Nanobody variants against a DsrE family protein

The target is a bacterial DsrE family protein: MSEFLNSNEPDDLYVLWTSSDREVALKMVFMYTANSKLKGWWKDVNLIVWGPSAKLLTEDPELQEYIARMKHTGVNVVACKACADSYGVTSKLEGLGIEVKYMGQPLTELLKAGKTLITF

The starting nanobody, numbered sequentially along its chain: EVQLVESGGGLVQPGRSLTLSCAASGFTVSDYAMGWYRQAPGKQRELVAAILLRGTVYADSVKGRFTISRDNAKNSIYLQMNSLRPEDTALYYCARLGEFGSPFPWVWGQGTQVTVSS

Predicted complex (target, then binder):
Amino acid sequence: MSEFLNSNEPDDLYVLWTSSDREVALKMVFMYTANSKLKGWWKDVNLIVWGPSAKLLTEDPELQEYIARMKHTGVNVVACKACADSYGVTSKLEGLGIEVKYMGQPLTELLKAGKTLITF
Amino acid sequence: EVQLVESGGGLVQPGRSLTLSCAASGFTVSDYAMGWYRQAPGKQRELVAAILLRGTVYADSVKGRFTISRDNAKNSIYLQMNSLRPEDTALYYCARLGEFGSPFPWVWGQGTQVTVSS
Repeated sequence: MSEFLNSNEPDDLYVLWTSSDREVALKMVFMYTANSKLKGWWKDVNLIVWGPSAKLLTEDPELQEYIARMKHTGVNVVACKACADSYGVTSKLEGLGIEVKYMGQPLTELLKAGKTLITF
Repeated sequence: EVQLVESGGGLVQPGRSLTLSCAASGFTVSDYAMGWYRQAPGKQRELVAAILLRGTVYADSVKGRFTISRDNAKNSIYLQMNSLRPEDTALYYCARLGEFGSPFPWVWGQGTQVTVSS
């Protein structure tokens, strides 16, 4: 194999979680995000909580437990501050150990950098 | 039969070191994410360190003091615990981490007690 072929592959995953559907959270978002880190499919795995998903997360203790498990295995979790403020859930998200920050510019930067993003 | 057996716990003075061992049988440790968890009296079980298929993770409270390692020839994982503090007192468990949506559940050992006291 040529060294030219190996050194530039994407190795960072960004998962944008927007859906308020609990089954989407459990069966798609959390399953792929957590296993991506555990199985080593991606070097860095990032979960972005943006939209109605933020409200769902603050209302559901089981989802909160899954988030804690993912963070313990090295998944980076961040939430959009504008959405969190709009739903009134910023303090609850911070209490779960989730960084809450404005995400418009960070999302724009990762997209322009060609990072791998999947949206649910 | 899948089994995890911890050893190496004990009573030690603050500032001293211990090495915990976890021998696995019924599976190959290098094929799974493995970890050490601990539970102090009256507290929830918490992650101490994990060795993943790619990289390692440490709880903030142990970074720089504890090191997780794997020995594939002995099918074992270890936790080197340096600069021990009284707050490290807990029952320490070895675990094979379960995958989401997988038929392979979490596997836990019986635990080994570490007590750090003058």

All structures and binding outcomes described here are computed rather than measured.

Variant 1. The starting design is the first reference, and its contacts are unknown because it cannot be placed reliably on the target. In its CDR2 loop, R54W trades a positive charge for an aromatic ring and V57Q adds a polar amide. With both in place, the binder is predicted to underperform the reference. Its placement stays uncertain, and neither edit can be singled out.

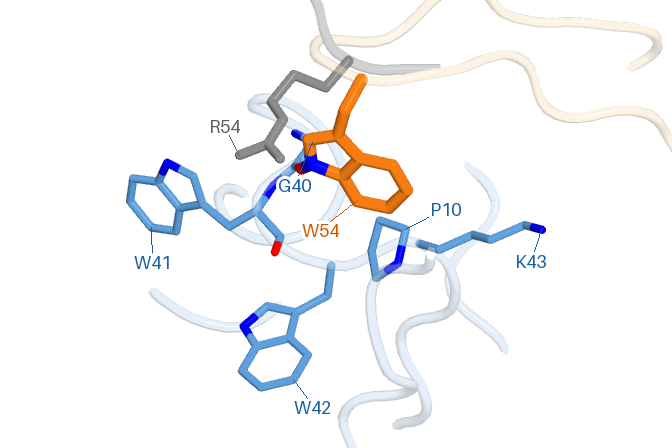
R54W near target G40, W41 and K43 in superposed designs, with the old side chain gray, the new one orange and target residues blue. Here and below, any dashes link polar atoms that lie close in one sampled model; the text counts only contacts that most of the models share.

Variant 2. E99D shortens an acidic CDR3 side chain by one methylene group. When it is modeled, the complex is essentially unaffected, and the edit is not kept. Retaining the charge may make this a mild change, though there are no dependable contacts to confirm it.

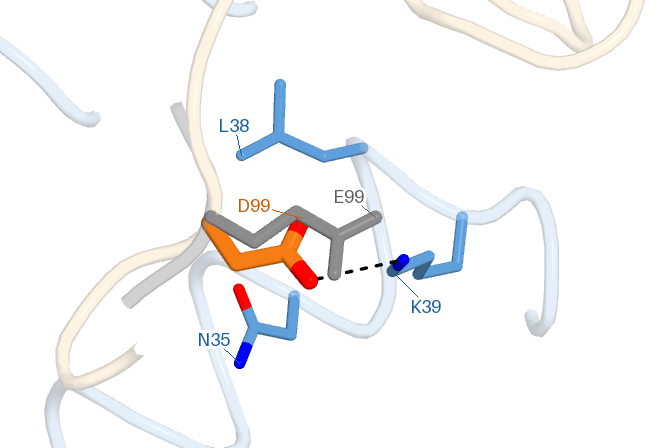
E99D near target N35, L38 and K39.

Variant 3. In CDR2, L53I moves a hydrophobic branch nearer the backbone and R54G removes a side chain altogether. The predicted result is likely worse binding. Lost charge or a looser loop could contribute, but the binding geometry is unresolved.

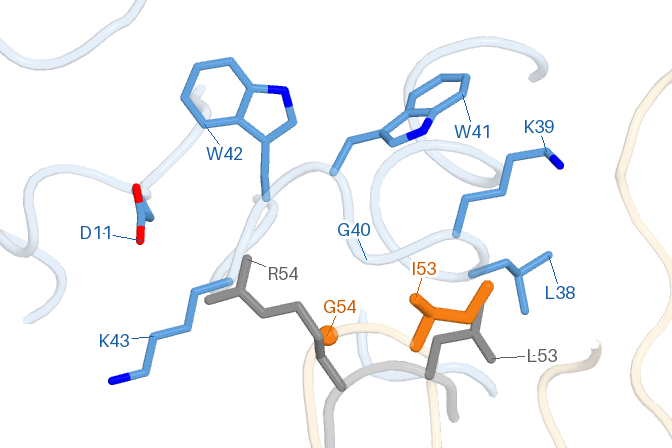
L53I and R54G near target D11, K39, G40 and K43.

Variant 4. A33L enlarges a small CDR1 residue, while L53H puts a polar ring in CDR2. According to the prediction, this variant binds worse than the reference. No reliable contacts explain the loss.

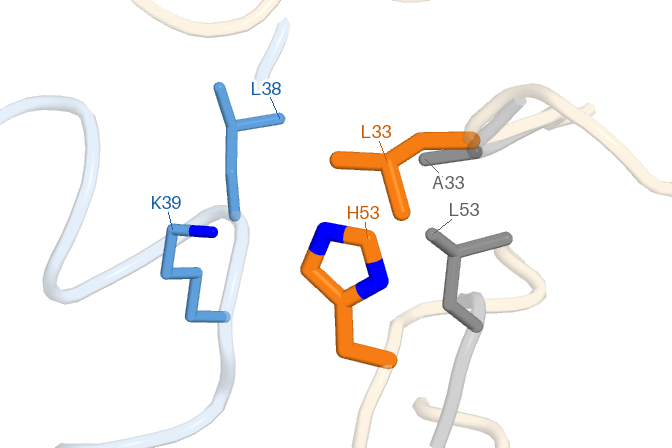
A33L and L53H in superposed designs, with target L38 and K39.

Variant 5. W106D replaces a large CDR3 aromatic with a small acid. With this edit in place, the binder is expected to underperform the reference. Without a settled pose, an effect on the loop cannot be told from one on the interface.

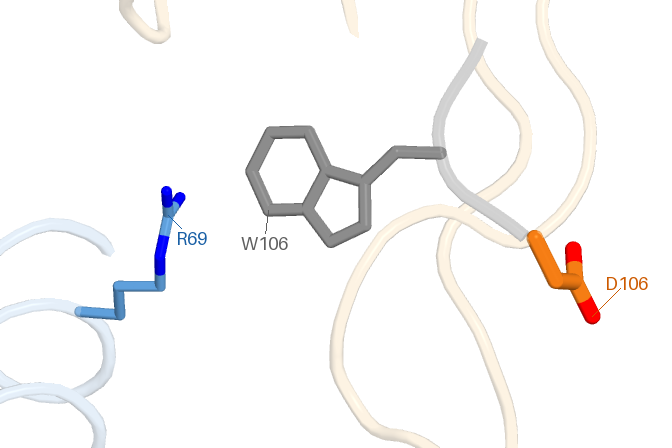
W106D near target R69.

Variant 6. In CDR3, E99A removes a negative charge and F100Y adds a hydroxyl to the neighboring ring. When the pair is modeled, the complex is destabilized. The binder's position is still in doubt, as is the cause.

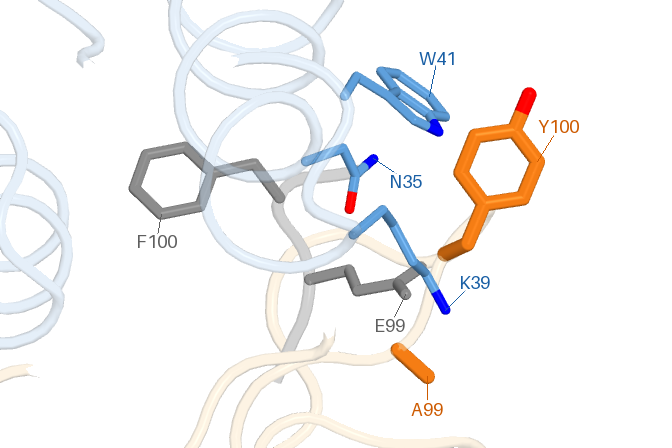
E99A and F100Y in superposed designs, with target N35, K39 and W41.

Variant 7. A33F and L52F introduce phenyl rings into CDR1 and CDR2. The prediction, in short, is likely weaker binding. The added bulk may be hard to accommodate, although no trustworthy structure shows a clash.

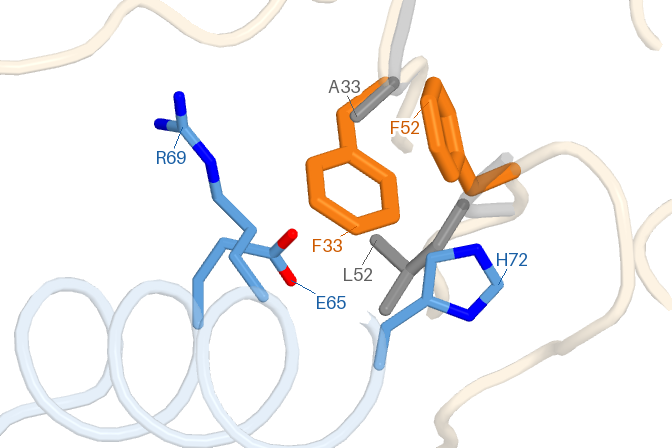
A33F and L52F in superposed designs, with target E65, R69 and H72.

Variant 8. A33G removes a methyl group from CDR1, and L97Q makes a hydrophobic CDR3 position polar. The variant is predicted to bind worse than the reference. Both smaller and larger residues at binder position 33 now accompany losses, but always alongside another edit, so its preference is unknown.

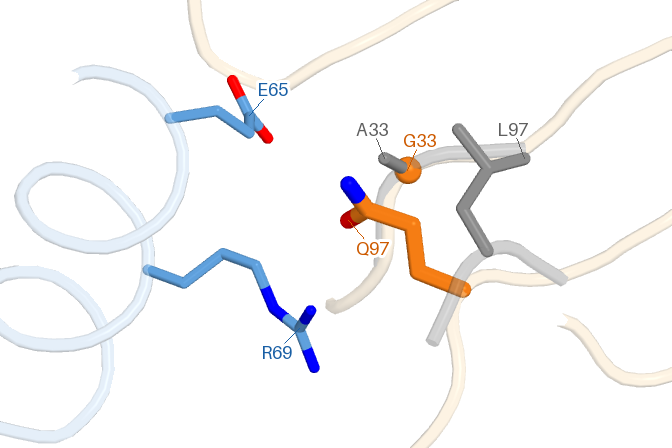
A33G and L97Q in superposed designs, with target E65 and R69.

Variant 9. R54H puts a shorter, mostly neutral side chain in CDR2, together with F100Y in CDR3. With these edits, the modeled binder falls short of the reference. Neither design docks clearly enough to show why.

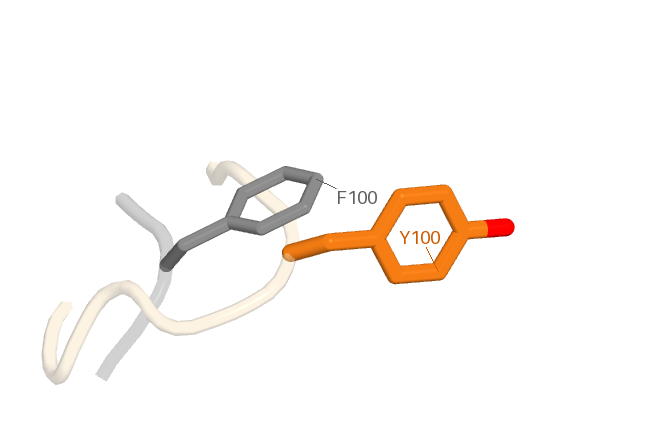
F100Y in superposed designs, with no target residue close enough to draw.

Variant 10. R54K keeps the CDR2 positive charge but exchanges a guanidinium group for an amine. When it is modeled, the complex is destabilized. The pose remains undefined, yet this lone edit suggests that arginine supplies something beyond charge.

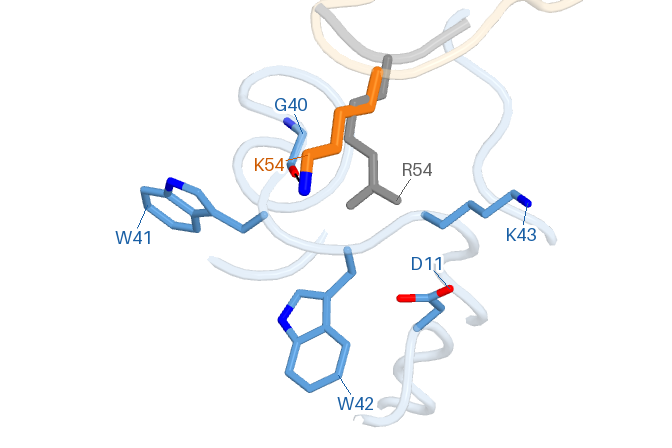
R54K near target D11, G40 and K43.

Variant 11. In CDR3, S102D adds an acid and P103G replaces a rigid proline with flexible glycine. The computed outcome is likely better binding, and this variant becomes the reference. The binder now takes a well-defined pose, although neither new residue touches the target consistently. The pair may act indirectly, letting the loop adopt a shape that presents its other side chains.

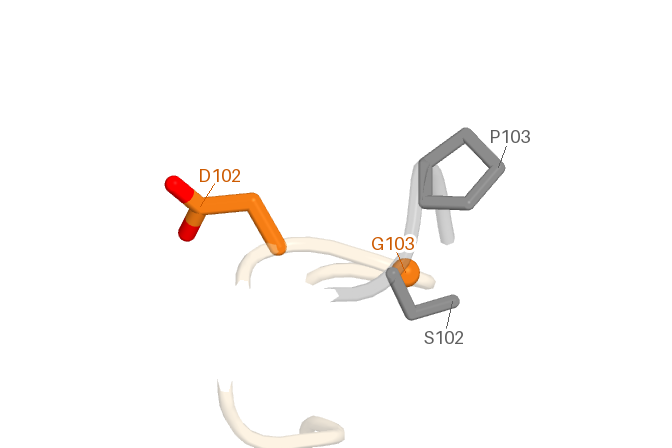
S102D and P103G, with no target residue close enough to draw.

Variant 12. L53P and E99D alter two residues that meet target K39: binder L53 rests against it, while binder E99 forms a salt bridge with it and also contacts target N35. According to the prediction, the variant binds far worse than the reference. The defined pose disappears. Proline may distort CDR2 by restricting its backbone, but the two edits are not separated here.

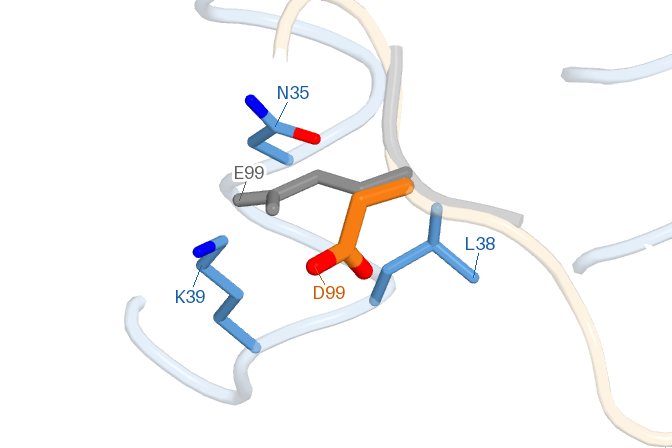
E99D near target N35, L38 and K39.

Variant 13. R54K is made again, now where the arginine forms a salt bridge with target D11, hydrogen-bonds to the backbone of target G40, and lies against target G40 and K43. With lysine in place, the binder is predicted to fall far below the reference. It can no longer be positioned reliably. Arginine's longer reach and broad, flat set of donors probably let it engage the acid and the backbone together, which fits the losses in every earlier variant that replaces it.

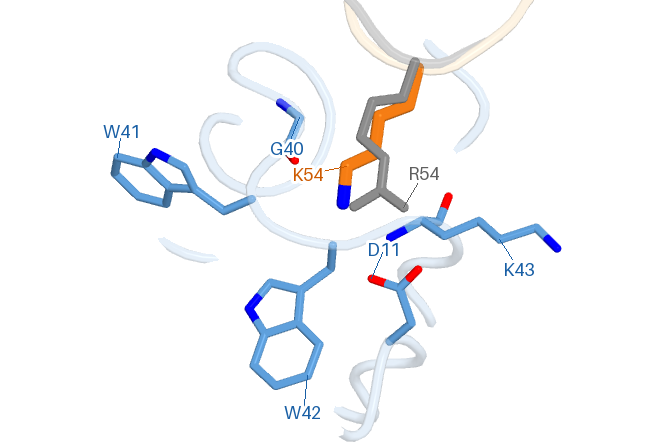
R54K in superposed designs, with target D11, G40 and K43.

Variant 14. R54E reverses the charge facing target D11, and L97V shortens a CDR3 side chain that leans on target L38. When the pair is modeled, the complex is strongly destabilized. No clear pose survives. Repulsion between the acids is a plausible cause, perhaps compounded by poorer hydrophobic packing.

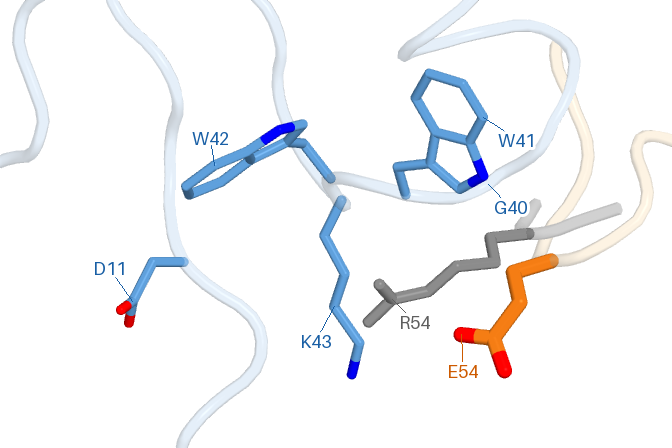
R54E near target D11, G40 and K43.

Variant 15. V57Q changes a CDR2 residue that only grazes target H72, T73 and G74. F100S removes a CDR3 ring nestled among target F30, A34, Y66, R69 and M70, at a position whose backbone hydrogen-bonds to target N35. The prediction is likely much worse binding. The placement becomes uncertain, and the lost ring is the likelier cause given its extensive packing, though neither edit is tested alone.

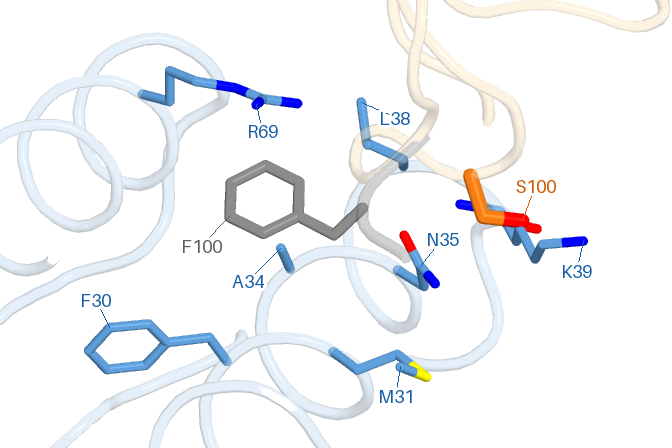
F100S in superposed designs, with target F30, A34, N35 and R69.

Variant 16. G101Q and W106D change two lightly engaged CDR3 residues: the glycine brushes target M31 and the tryptophan brushes target R69. According to the prediction, the variant binds far better, and it becomes the reference. Binder Q101 hydrogen-bonds to target N35, while D106 makes no lasting contact. Binder F100 shifts its packing from target R69 and M70 to L26 and M31, and binder V57 settles against target T73. The new bond and reseated ring may explain the gain. W106D alone is unfavorable in variant 5, but the loop differs there, so the credit stays with the pair.

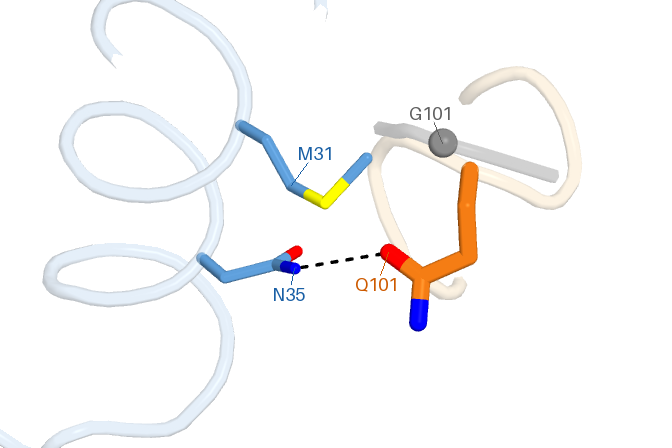
G101Q near target M31 and N35.

Variant 17. E99T removes the acid paired with target K39, and F100Y extends the ring lying among target L26, F30, M31, A34 and Y66. With both in place, the binder roughly matches the reference in the prediction, and neither is kept. Binder T99 only skims target N35, L38 and K39, while Y100 keeps most of the ring packing and hydrogen-bonds to the backbone of target L26. Nearby CDR3 contacts also shift. The new bond may offset the lost salt bridge, or both may matter little.

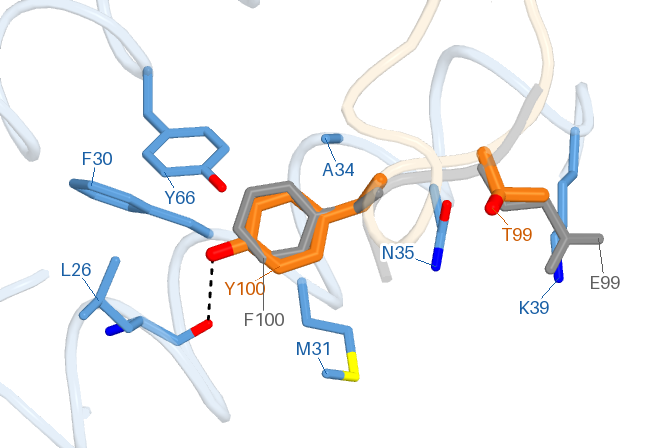
E99T and F100Y near target L26, F30, N35, K39 and Y66.

Variant 18. T56N exchanges one small polar residue for another at a CDR2 position with no persistent target contact. When it is modeled, the complex is about as stable as before, and the reference stands. The asparagine likewise finds no steady partner, which probably explains the tolerance. Binder R54 loses its hydrogen bond to target G40 without evident cost, so that bond alone seems not to account for arginine's value.

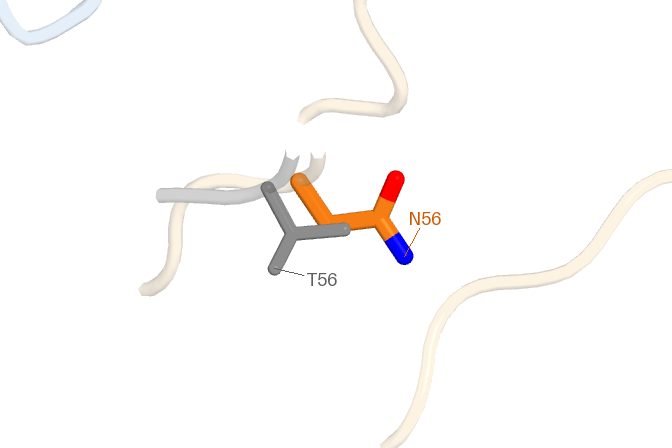
T56N, with no target residue close enough to draw.

Variant 19. E99D shortens the acid that lies against target K39 and forms a salt bridge with it. The predicted result is likely better binding, and the edit is kept. Aspartate preserves both interactions. Binder Q101 gains packing against target M31, and binder F104 against target T73, while binder V57 loses its packing there and F104 loses a backbone hydrogen bond to target R69. The shorter link may seat CDR3 more favorably. Any such benefit depends on context, since the same edit is neutral in variant 2 and accompanies a large loss with L53P in variant 12.

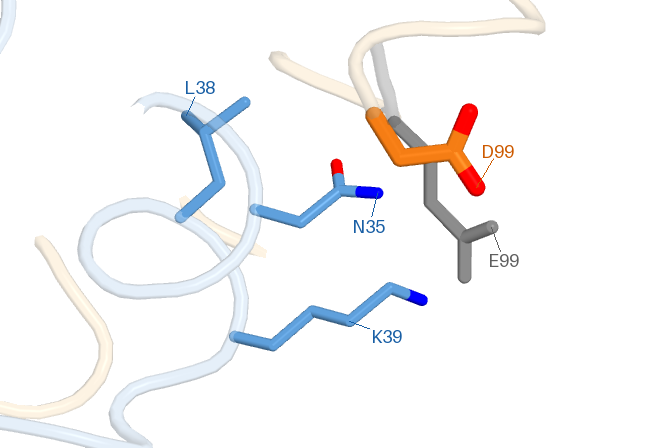
E99D near target N35, L38 and K39.

The best design overall is variant 19, which carries E99D, G101Q, S102D, P103G and W106D and is predicted to bind far better than the start: EVQLVESGGGLVQPGRSLTLSCAASGFTVSDYAMGWYRQAPGKQRELVAAILLRGTVYADSVKGRFTISRDNAKNSIYLQMNSLRPEDTALYYCARLGDFQDGFPDVWGQGTQVTVSS

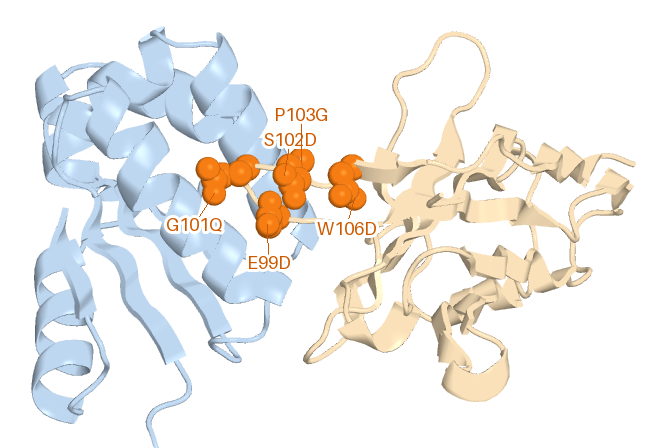
The final complex, with the target pale blue, the binder pale orange and side chains that differ from the start as orange spheres.

Against this target, the predictions favor hydrophobic CDR3 side chains laid on a helical surface. Binder F100 meets target L26, F30, M31, A34 and Y66, with its backbone bonded to target N35. Binder F104 covers target A34, L38, R69, M70 and T73, and binder L97 adds packing on target L38. Outside CDR3, binder L47 rests on target H72, binder L52 on target K37, and binder L53 on target K39 and G40.

They also favor particular charged partners: arginine at binder position 54 for target D11, and aspartate at binder position 99 for target K39. The favored CDR3 has glutamine at 101, against target M31, along with binder D102, G103 and D106, which arrive in paired edits and make no steady contact when introduced. Asparagine at 56 is tolerated, as is tyrosine at 100 when paired with threonine at 99.

The predictions most clearly disfavor replacing binder R54, even with lysine. On the less direct evidence of paired edits, they also argue against losing the aromatic ring at 100, placing proline at 53, or giving up the leucine at 97.